# Designing a minibinder for the sheet edge of an OsmC family protein

The edge of a β-sheet poses a double chemical problem. Its backbone amides and carbonyls need hydrogen-bond partners in a precise geometry, while the side chains around it need a surface that complements their shape and polarity. The target here was a bacterial OsmC family protein, and the site combined its C-terminal strand with a neighbouring helix, placing aromatic and small nonpolar residues beside charged and polar ones.

Target sequence: MPTELTIQAIHQGGMHFIAGDGDHAVSMDYPLKPGEKGAGLTPLRMLLSSLAVCGGSAVGLLLQRMHQPLTGLTVNARGLRRDEHPTVLTEISLEFVIKGAVDPAVLAKVLNQCEQQLCPVWHMLKAGTPITYCFRVVND

Starting binder sequence: DDDYRIRIITLADGKYMLIAERKNGPGVVALGINIPAKSPEEAEEKFKKEVEEFLELIEEAEKAEKQ

Predicted complex (target, then binder):
């Protein structure tokens, strides 16, 4: 049975919104002037954050199931934003930084399966925007 | 510096992953990038120039971690 996901985004003033599902909420905003930070990530950065977390969670789960001794996981997401309105991301790159004695050949196959099957955000976004990825396995 | 060994891993969907790895040394022990190609032979042909650039990036990353 398909399920319905809902959220409500509530205006706070200026360009600031709080979006939530009743149990959890995030603040999103825009810096209106140079040097101002605003009250949260911009919507495009939240999009990148959602992709990074979805990819990272899927990778972490699969590595655990394949008995890879993961001790740290960071996902760095970068998007190239064009000048023309709408100023969309025209490409996205992901870097998976893996800490632990993880076999790189296993990790390569895990990443491919996350892209193809396990990460719905990645699967949705790649239909409209090129997404490339790489990884680093680093010492503890 | 330990030398990095380069492998190309075939992925199920016809994609290839270039992996540079070593077992010894501080910092980065493996680095993988995706190479779009139609065959392992094409992937190797494409990576000749990219391998040189890839190894330079690894060396630069290792210098940054030491500094």

All structures and all changes in binding came from computation, and none was measured in an experiment.

The binder had 67 residues, so every higher residue number below belongs to the target. In the starting model, its third strand paired with the target strand through backbone hydrogen bonds from V29 and A30 to V137 and from G32 to F135. On its second strand, M17 and I19 covered a patch formed by target P104, A108, Y133 and F135. Binder K15 and E65 made salt bridges with target E115 and R136, respectively. Each trial mutated the best design so far, called the template, and was compared with it.

## Trial 1: A30S

A30S was predicted to be neutral. Like alanine, serine at this third-strand position lay against target P104 and V137 and kept the backbone hydrogen bond to V137. The small hydroxyl seemed to fit without adding anything, and the starting design remained the template.

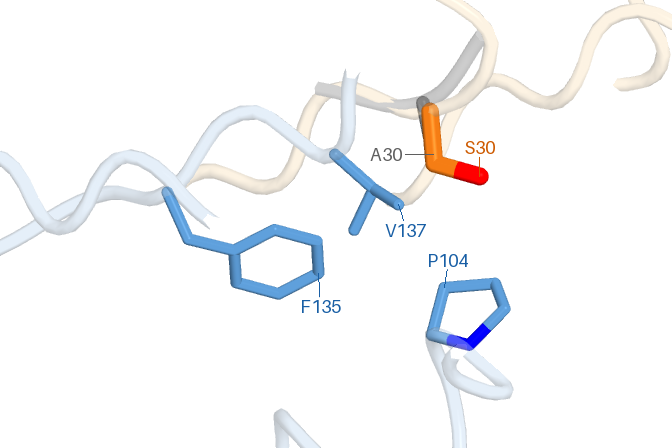
A30S beside target P104, F135 and V137, with the old side chain in gray, the new one in orange and target residues in blue. Dashes in these pictures mark polar contacts in a single prediction; the text goes by what most predictions agree on, which may be fewer bonds.

## Trial 2: V28F

V28F was predicted to impair binding. The valine, in the loop before the third strand, had only grazed target R136, V137 and V138. With phenylalanine, the binder could not be placed reliably. The large ring may have disturbed the approach to the paired strand, and valine was kept.

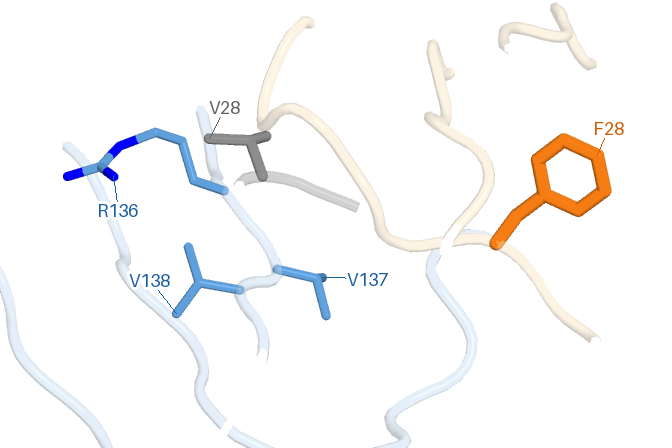
V28F laid onto the template's pose, near target R136, V137 and V138.

## Trial 3: L31Y

Predicted binding was essentially unchanged by L31Y. Leucine on the third strand had rested against target R136, and tyrosine reached C134 as well. The position accommodated an aromatic ring, but the wider contact brought no evident benefit and the mutation was not adopted.

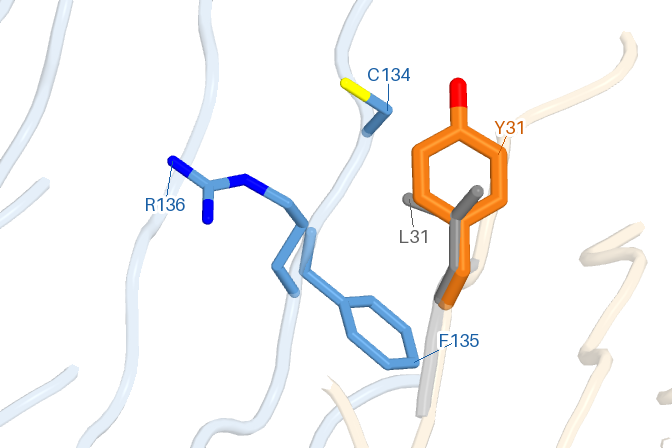
L31Y with target C134, F135 and R136.

## Trial 4: P26N+G27L+L31D

P26N+G27L+L31D gave a predicted loss and was dropped. In the template, loop residue P26 had skimmed target N139, G27 had hydrogen-bonded to its backbone, and L31 had leaned on R136. No dependable complex emerged for the variant. Replacing proline and glycine could have reshaped the loop, and aspartate is a poor strand former, but these effects could not be separated.

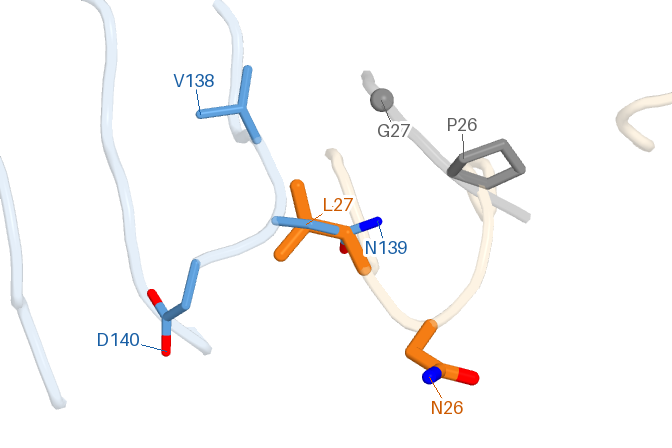
G27L and P26N laid onto the template's pose, near target V138, N139 and D140.

## Trial 5: G32D

G32D was predicted to be deleterious. Glycine had paired with the backbone of target F135, whereas the aspartate variant had no well-defined binding mode. Plausibly there was little room for a side chain, especially a charged one, beside target Y133 and F135. Glycine stayed.

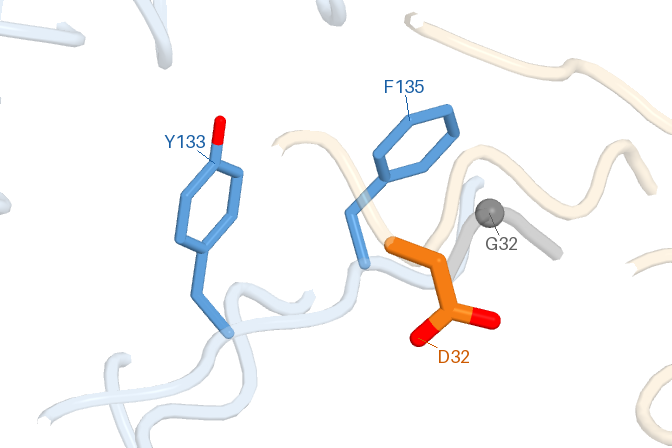
G32D laid onto the template's pose, beside target Y133 and F135.

## Trial 6: I9A+A30E+E65Q

A predicted loss followed I9A+A30E+E65Q, leaving the template unchanged. Binder I9 had touched target A105, A30 had fitted against P104 and V137, and E65 on the binder helix had paired with R136. The variant's placement was uncertain. Reduced nonpolar contact, a carboxylate in a nonpolar niche and removal of a salt bridge were all possible causes.

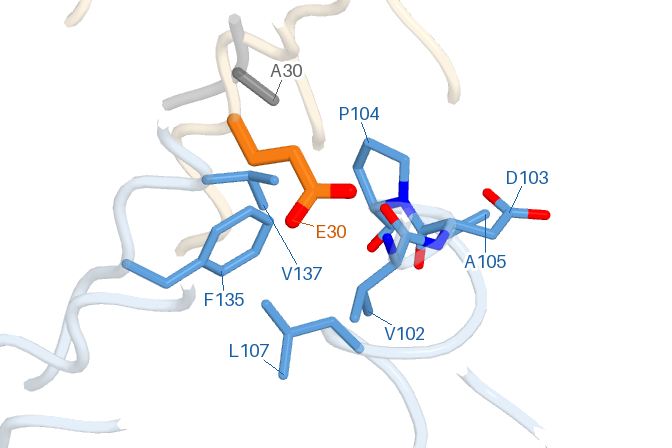
A30E laid onto the template's pose, among target residues including P104, L107, F135 and V137.

## Trial 7: N34A

N34A was predicted to improve binding. Asparagine on the third strand had lain against target Y133. Alanine kept that contact and added a backbone hydrogen bond with Y133, extending the strand pairing, perhaps because the smaller side chain let the main chains approach.

Elsewhere, binder R7 gained a salt bridge with target D103, and A12 gained a backbone hydrogen bond to N112 and contact with Q116, while L31 eased away from R136. This variant became the template.

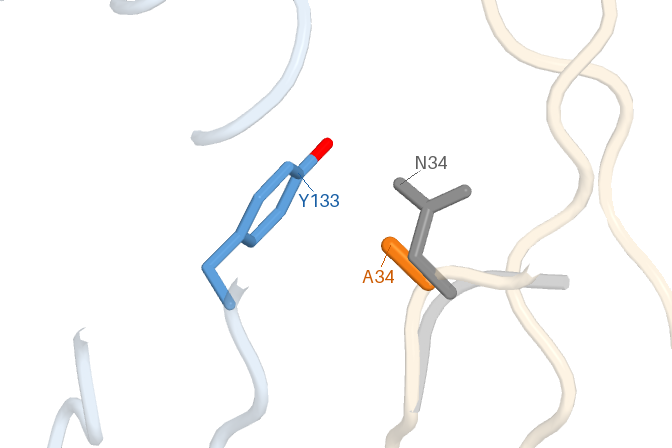
N34A beside target Y133.

## Trial 8: K15R

K15R produced a predicted loss and was not retained at this step. Either side chain at this second-strand position formed a salt bridge with target E115. The differences lay nearby: binder A12 lost its hydrogen bond to N112 and its contact with Q116, and D13 lost a salt bridge with K126. The bulkier guanidinium group may have shifted the adjoining turn in this template.

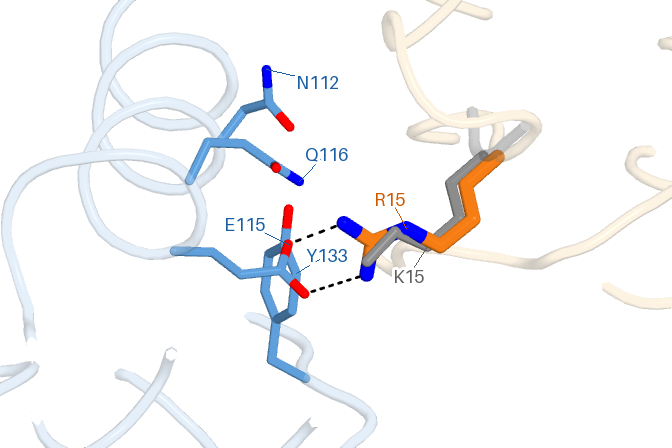
K15R with target N112, E115, Q116 and Y133.

## Trial 9: I33M

I33M brought a predicted gain and joined N34A in the template. Both isoleucine and methionine sat against target C134 from the third strand, so the contacts did not explain the difference. The flexible, unbranched methionine may simply have fitted that surface more closely.

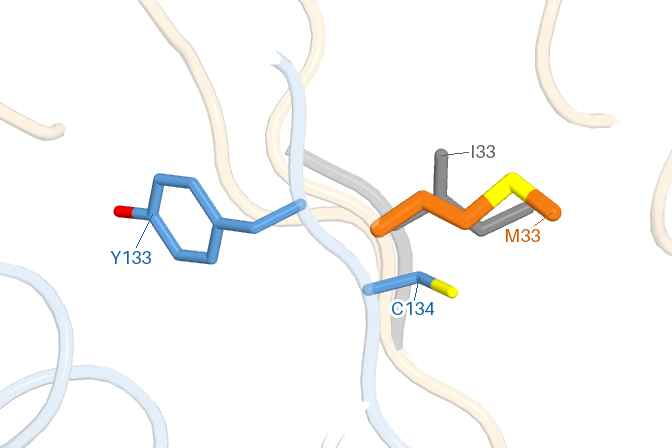
I33M beside target Y133 and C134.

## Trial 10: F54L

F54L had no appreciable effect on predicted binding. Phenylalanine on the binder helix had met target R136, whereas leucine made no lasting contact with the target. That interaction therefore appeared dispensable, although the template kept F54.

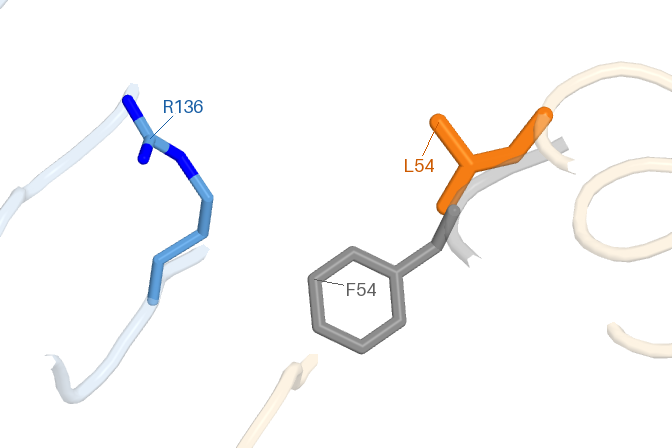
F54L near target R136.

## Trial 11: I19A

I19A was predicted to impair binding severely. From the second strand, isoleucine had bridged target P104 on the helix and F135 on the strand. With alanine, no reliable pose was found. Truncation probably left a gap in the nonpolar centre of the interface, and I19 was retained.

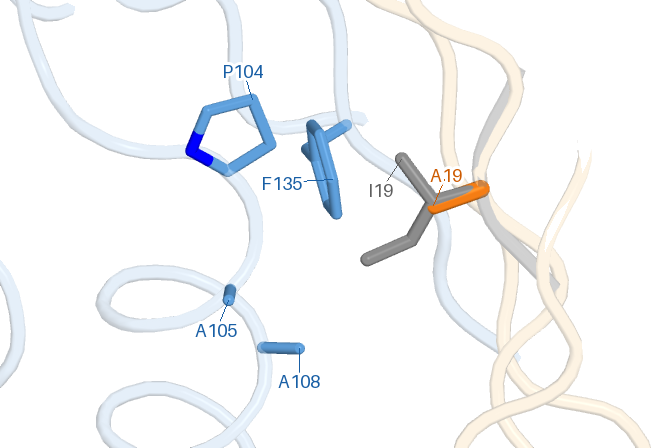
I19A with target P104, A105, A108 and F135.

## Trial 12: L11I

L11I caused a large predicted loss and was discarded. Leucine on the first strand had rested on target N112. Isoleucine kept that contact, reached A108 and made a backbone hydrogen bond to N112, while binder L31 returned to R136. However, A12 no longer touched Q116, D13 lost its hydrogen bond to Q116, and M33 left C134. Branching next to the backbone may have shifted the binder enough to outweigh the local additions.

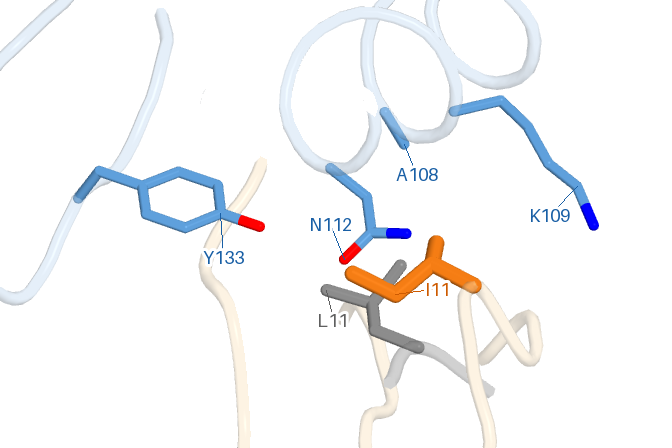
L11I with target A108, K109, N112 and Y133.

## Trial 13: R7K+L11K+V29A

R7K+L11K+V29A was predicted to be strongly deleterious. In this template R7 only brushed target A105, and lysine there found no stable partner. K11 hydrogen-bonded to N112 and Y133 and formed a salt bridge with E115, while A29 preserved valine's backbone pairing and contact with V137.

Binder G27 gained a hydrogen bond to N139, but I9 separated from A105, and A12 and D13 from Q116. The new polar interactions apparently did not compensate. No single mutation could be blamed, and none was kept.

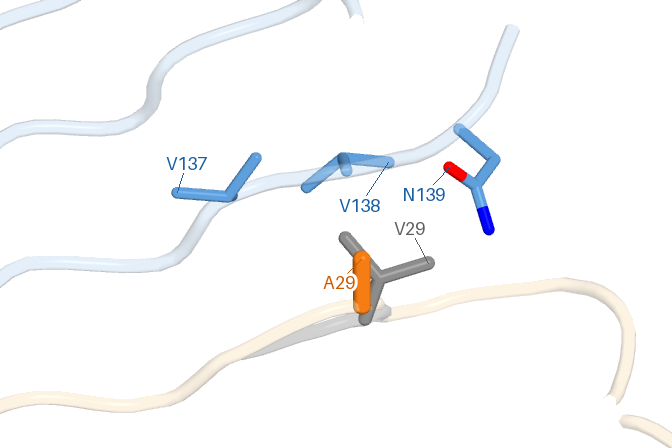
V29A beside target V137, V138 and N139.

## Trial 14: M17N

M17N led to a large predicted loss. Methionine on the second strand had nestled among target A108, Y133 and F135, and the asparagine variant could not be positioned with confidence. A short, polar amide was probably unable to fill this space or repay the cost of shedding water there. Methionine remained.

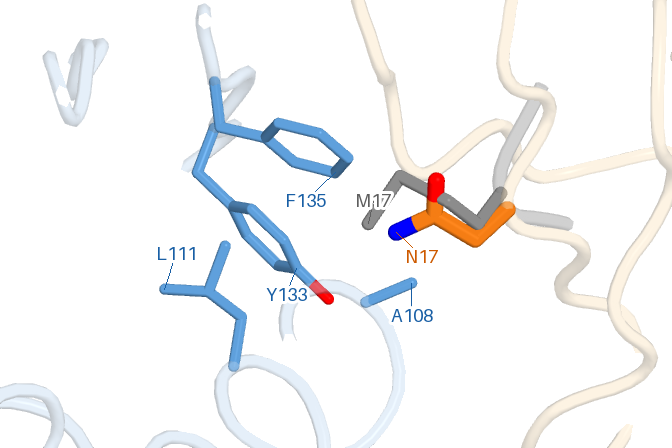
M17N among target A108, L111, Y133 and F135.

## Trial 15: G25S+L31D+A34Y

G25S+L31D+A34Y was predicted to impair binding greatly and was set aside. Binder G25 had made a backbone hydrogen bond to target N139, L31 had lightly touched F135 and R136, and A34 had paired with Y133. The variant yielded no trustworthy pose. Tyrosine may have obstructed the pairing that alanine allowed, but G25S or L31D, the latter also present in trial 4, could have contributed.

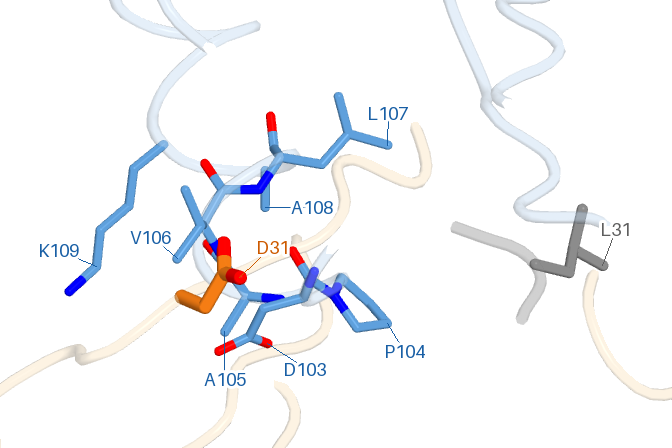
L31D laid onto the template's pose, with target residues D103 through K109.

## Trial 16: L11V

L11V was predicted to be deleterious, so leucine stayed. Valine touched target A108 and K109 in addition to N112, and binder L31 regained R136. As with isoleucine and the lysine-containing variant, however, A12 and D13 lost their hold on Q116. This pattern suggested that leucine mattered for how it positioned the following turn.

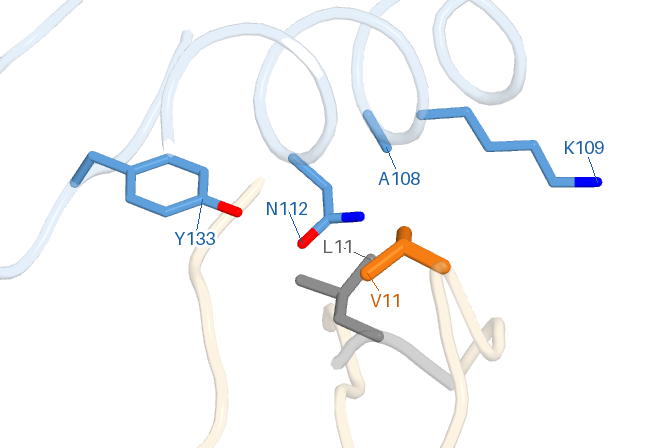
L11V with target A108, K109, N112 and Y133.

## Trial 17: K15R+A20V+V51I

K15R+A20V+V51I gave a large predicted gain, and all three mutations entered the template. R15 preserved the salt bridge with target E115. Position 20 on the second strand and position 51 on the helix had no persistent target contact before or after. Binder A12 lost contact with Q116, as did E21 with P104.

The contacts did not account for the gain. The larger nonpolar side chains may have improved packing within the binder and steadied its sheet. K15R alone had been a predicted loss on an earlier template, so the credit could go only to the combination in this background.

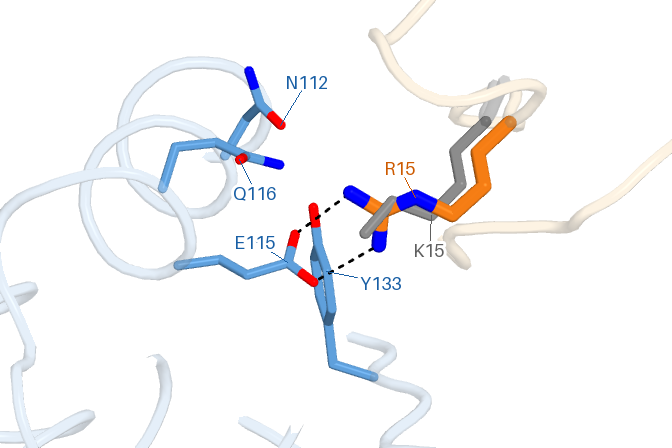
K15R near target N112, E115, Q116 and Y133.

## Trial 18: V28F

On the new template, V28F was predicted to be highly deleterious. Where valine had only skimmed the target strand, phenylalanine lay against target A101, P104, V137 and N139 and paired with the backbone of N139. Meanwhile, binder G25 and G27 lost their backbone hydrogen bonds to N139, and V29 lost its pairing with V137. The ring seemed to gain its contacts by pulling the loop out of position, consistent with the predicted loss in trial 2. It was again rejected.

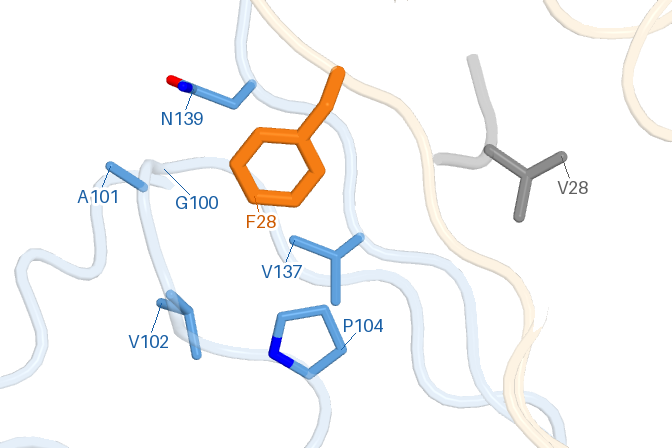
V28F with the old binder laid onto the new pose, near target residues including A101, P104, V137 and N139.

## Trial 19: R15L+G27R+M33Q

R15L+G27R+M33Q resulted in a large predicted loss and was not carried forward. L15 could not form the salt bridge and made only glancing contact with target N112, E115 and Y133. R27 kept the backbone pairing with N139, and Q33 still met C134. Binder L11 gained contact with A108 and V29 with V138, but D13 lost its hydrogen bond to Q116. Weaker polar anchoring to the target helix was a plausible cause, though the mutations were not tested separately.

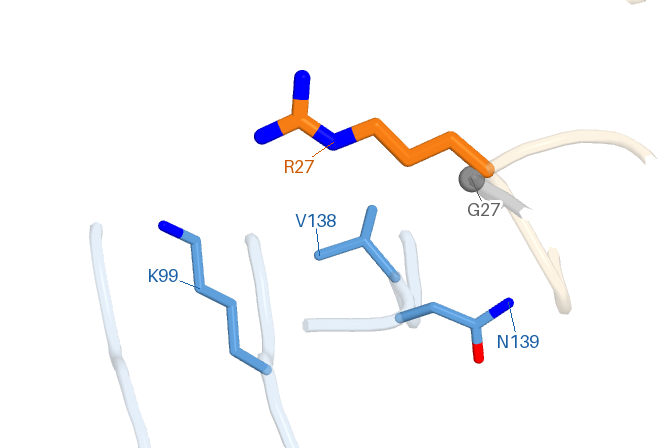
G27R near target K99, V138 and N139.

## The final design

The best design was the template from trial 17, which carried K15R+A20V+I33M+N34A+V51I. Its interface was modelled with confidence, and it was predicted to bind far better than the starting design.

Final binder sequence: DDDYRIRIITLADGRYMLIVERKNGPGVVALGMAIPAKSPEEAEEKFKKEIEEFLELIEEAEKAEKQ

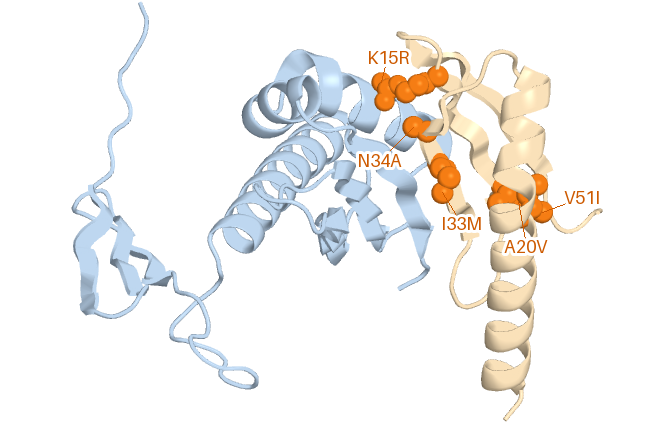
The final complex, with the target in pale blue, the binder in pale orange and side chains that differ from the start as orange spheres.

## What this target wanted from a binder

The predictions favored a binder strand paired with the target backbone from Y133 to V137, through binder positions 29, 30, 32 and 34, with the loop at G25 and G27 holding N139. Small residues suited much of this strand: alanine or serine at 30, glycine at 32 and alanine at 34. Position 31 accepted leucine or tyrosine, and methionine was preferred to isoleucine at 33, opposite target C134.

Beside the strand, the models favored substantial nonpolar side chains, M17 and I19, over target P104, A108, Y133 and F135. Along the target helix, they favored leucine at 11 against N112, D13 hydrogen-bonded to Q116, and a positive charge at 15 facing E115. Arginine there was predicted to be beneficial only in company with V20 and I51, which lay away from the interface.

The predictions argued against shrinking I19, making position 17 short and polar, β-branching at 11, phenylalanine at 28 and aspartate at 32. Acidic residues at 30 and 31 were also suspect, though they appeared only in combinations. Extra contacts at a mutated residue were a poor guide to predicted binding when they came at the expense of the strand pairing or the hydrogen bond to target Q116.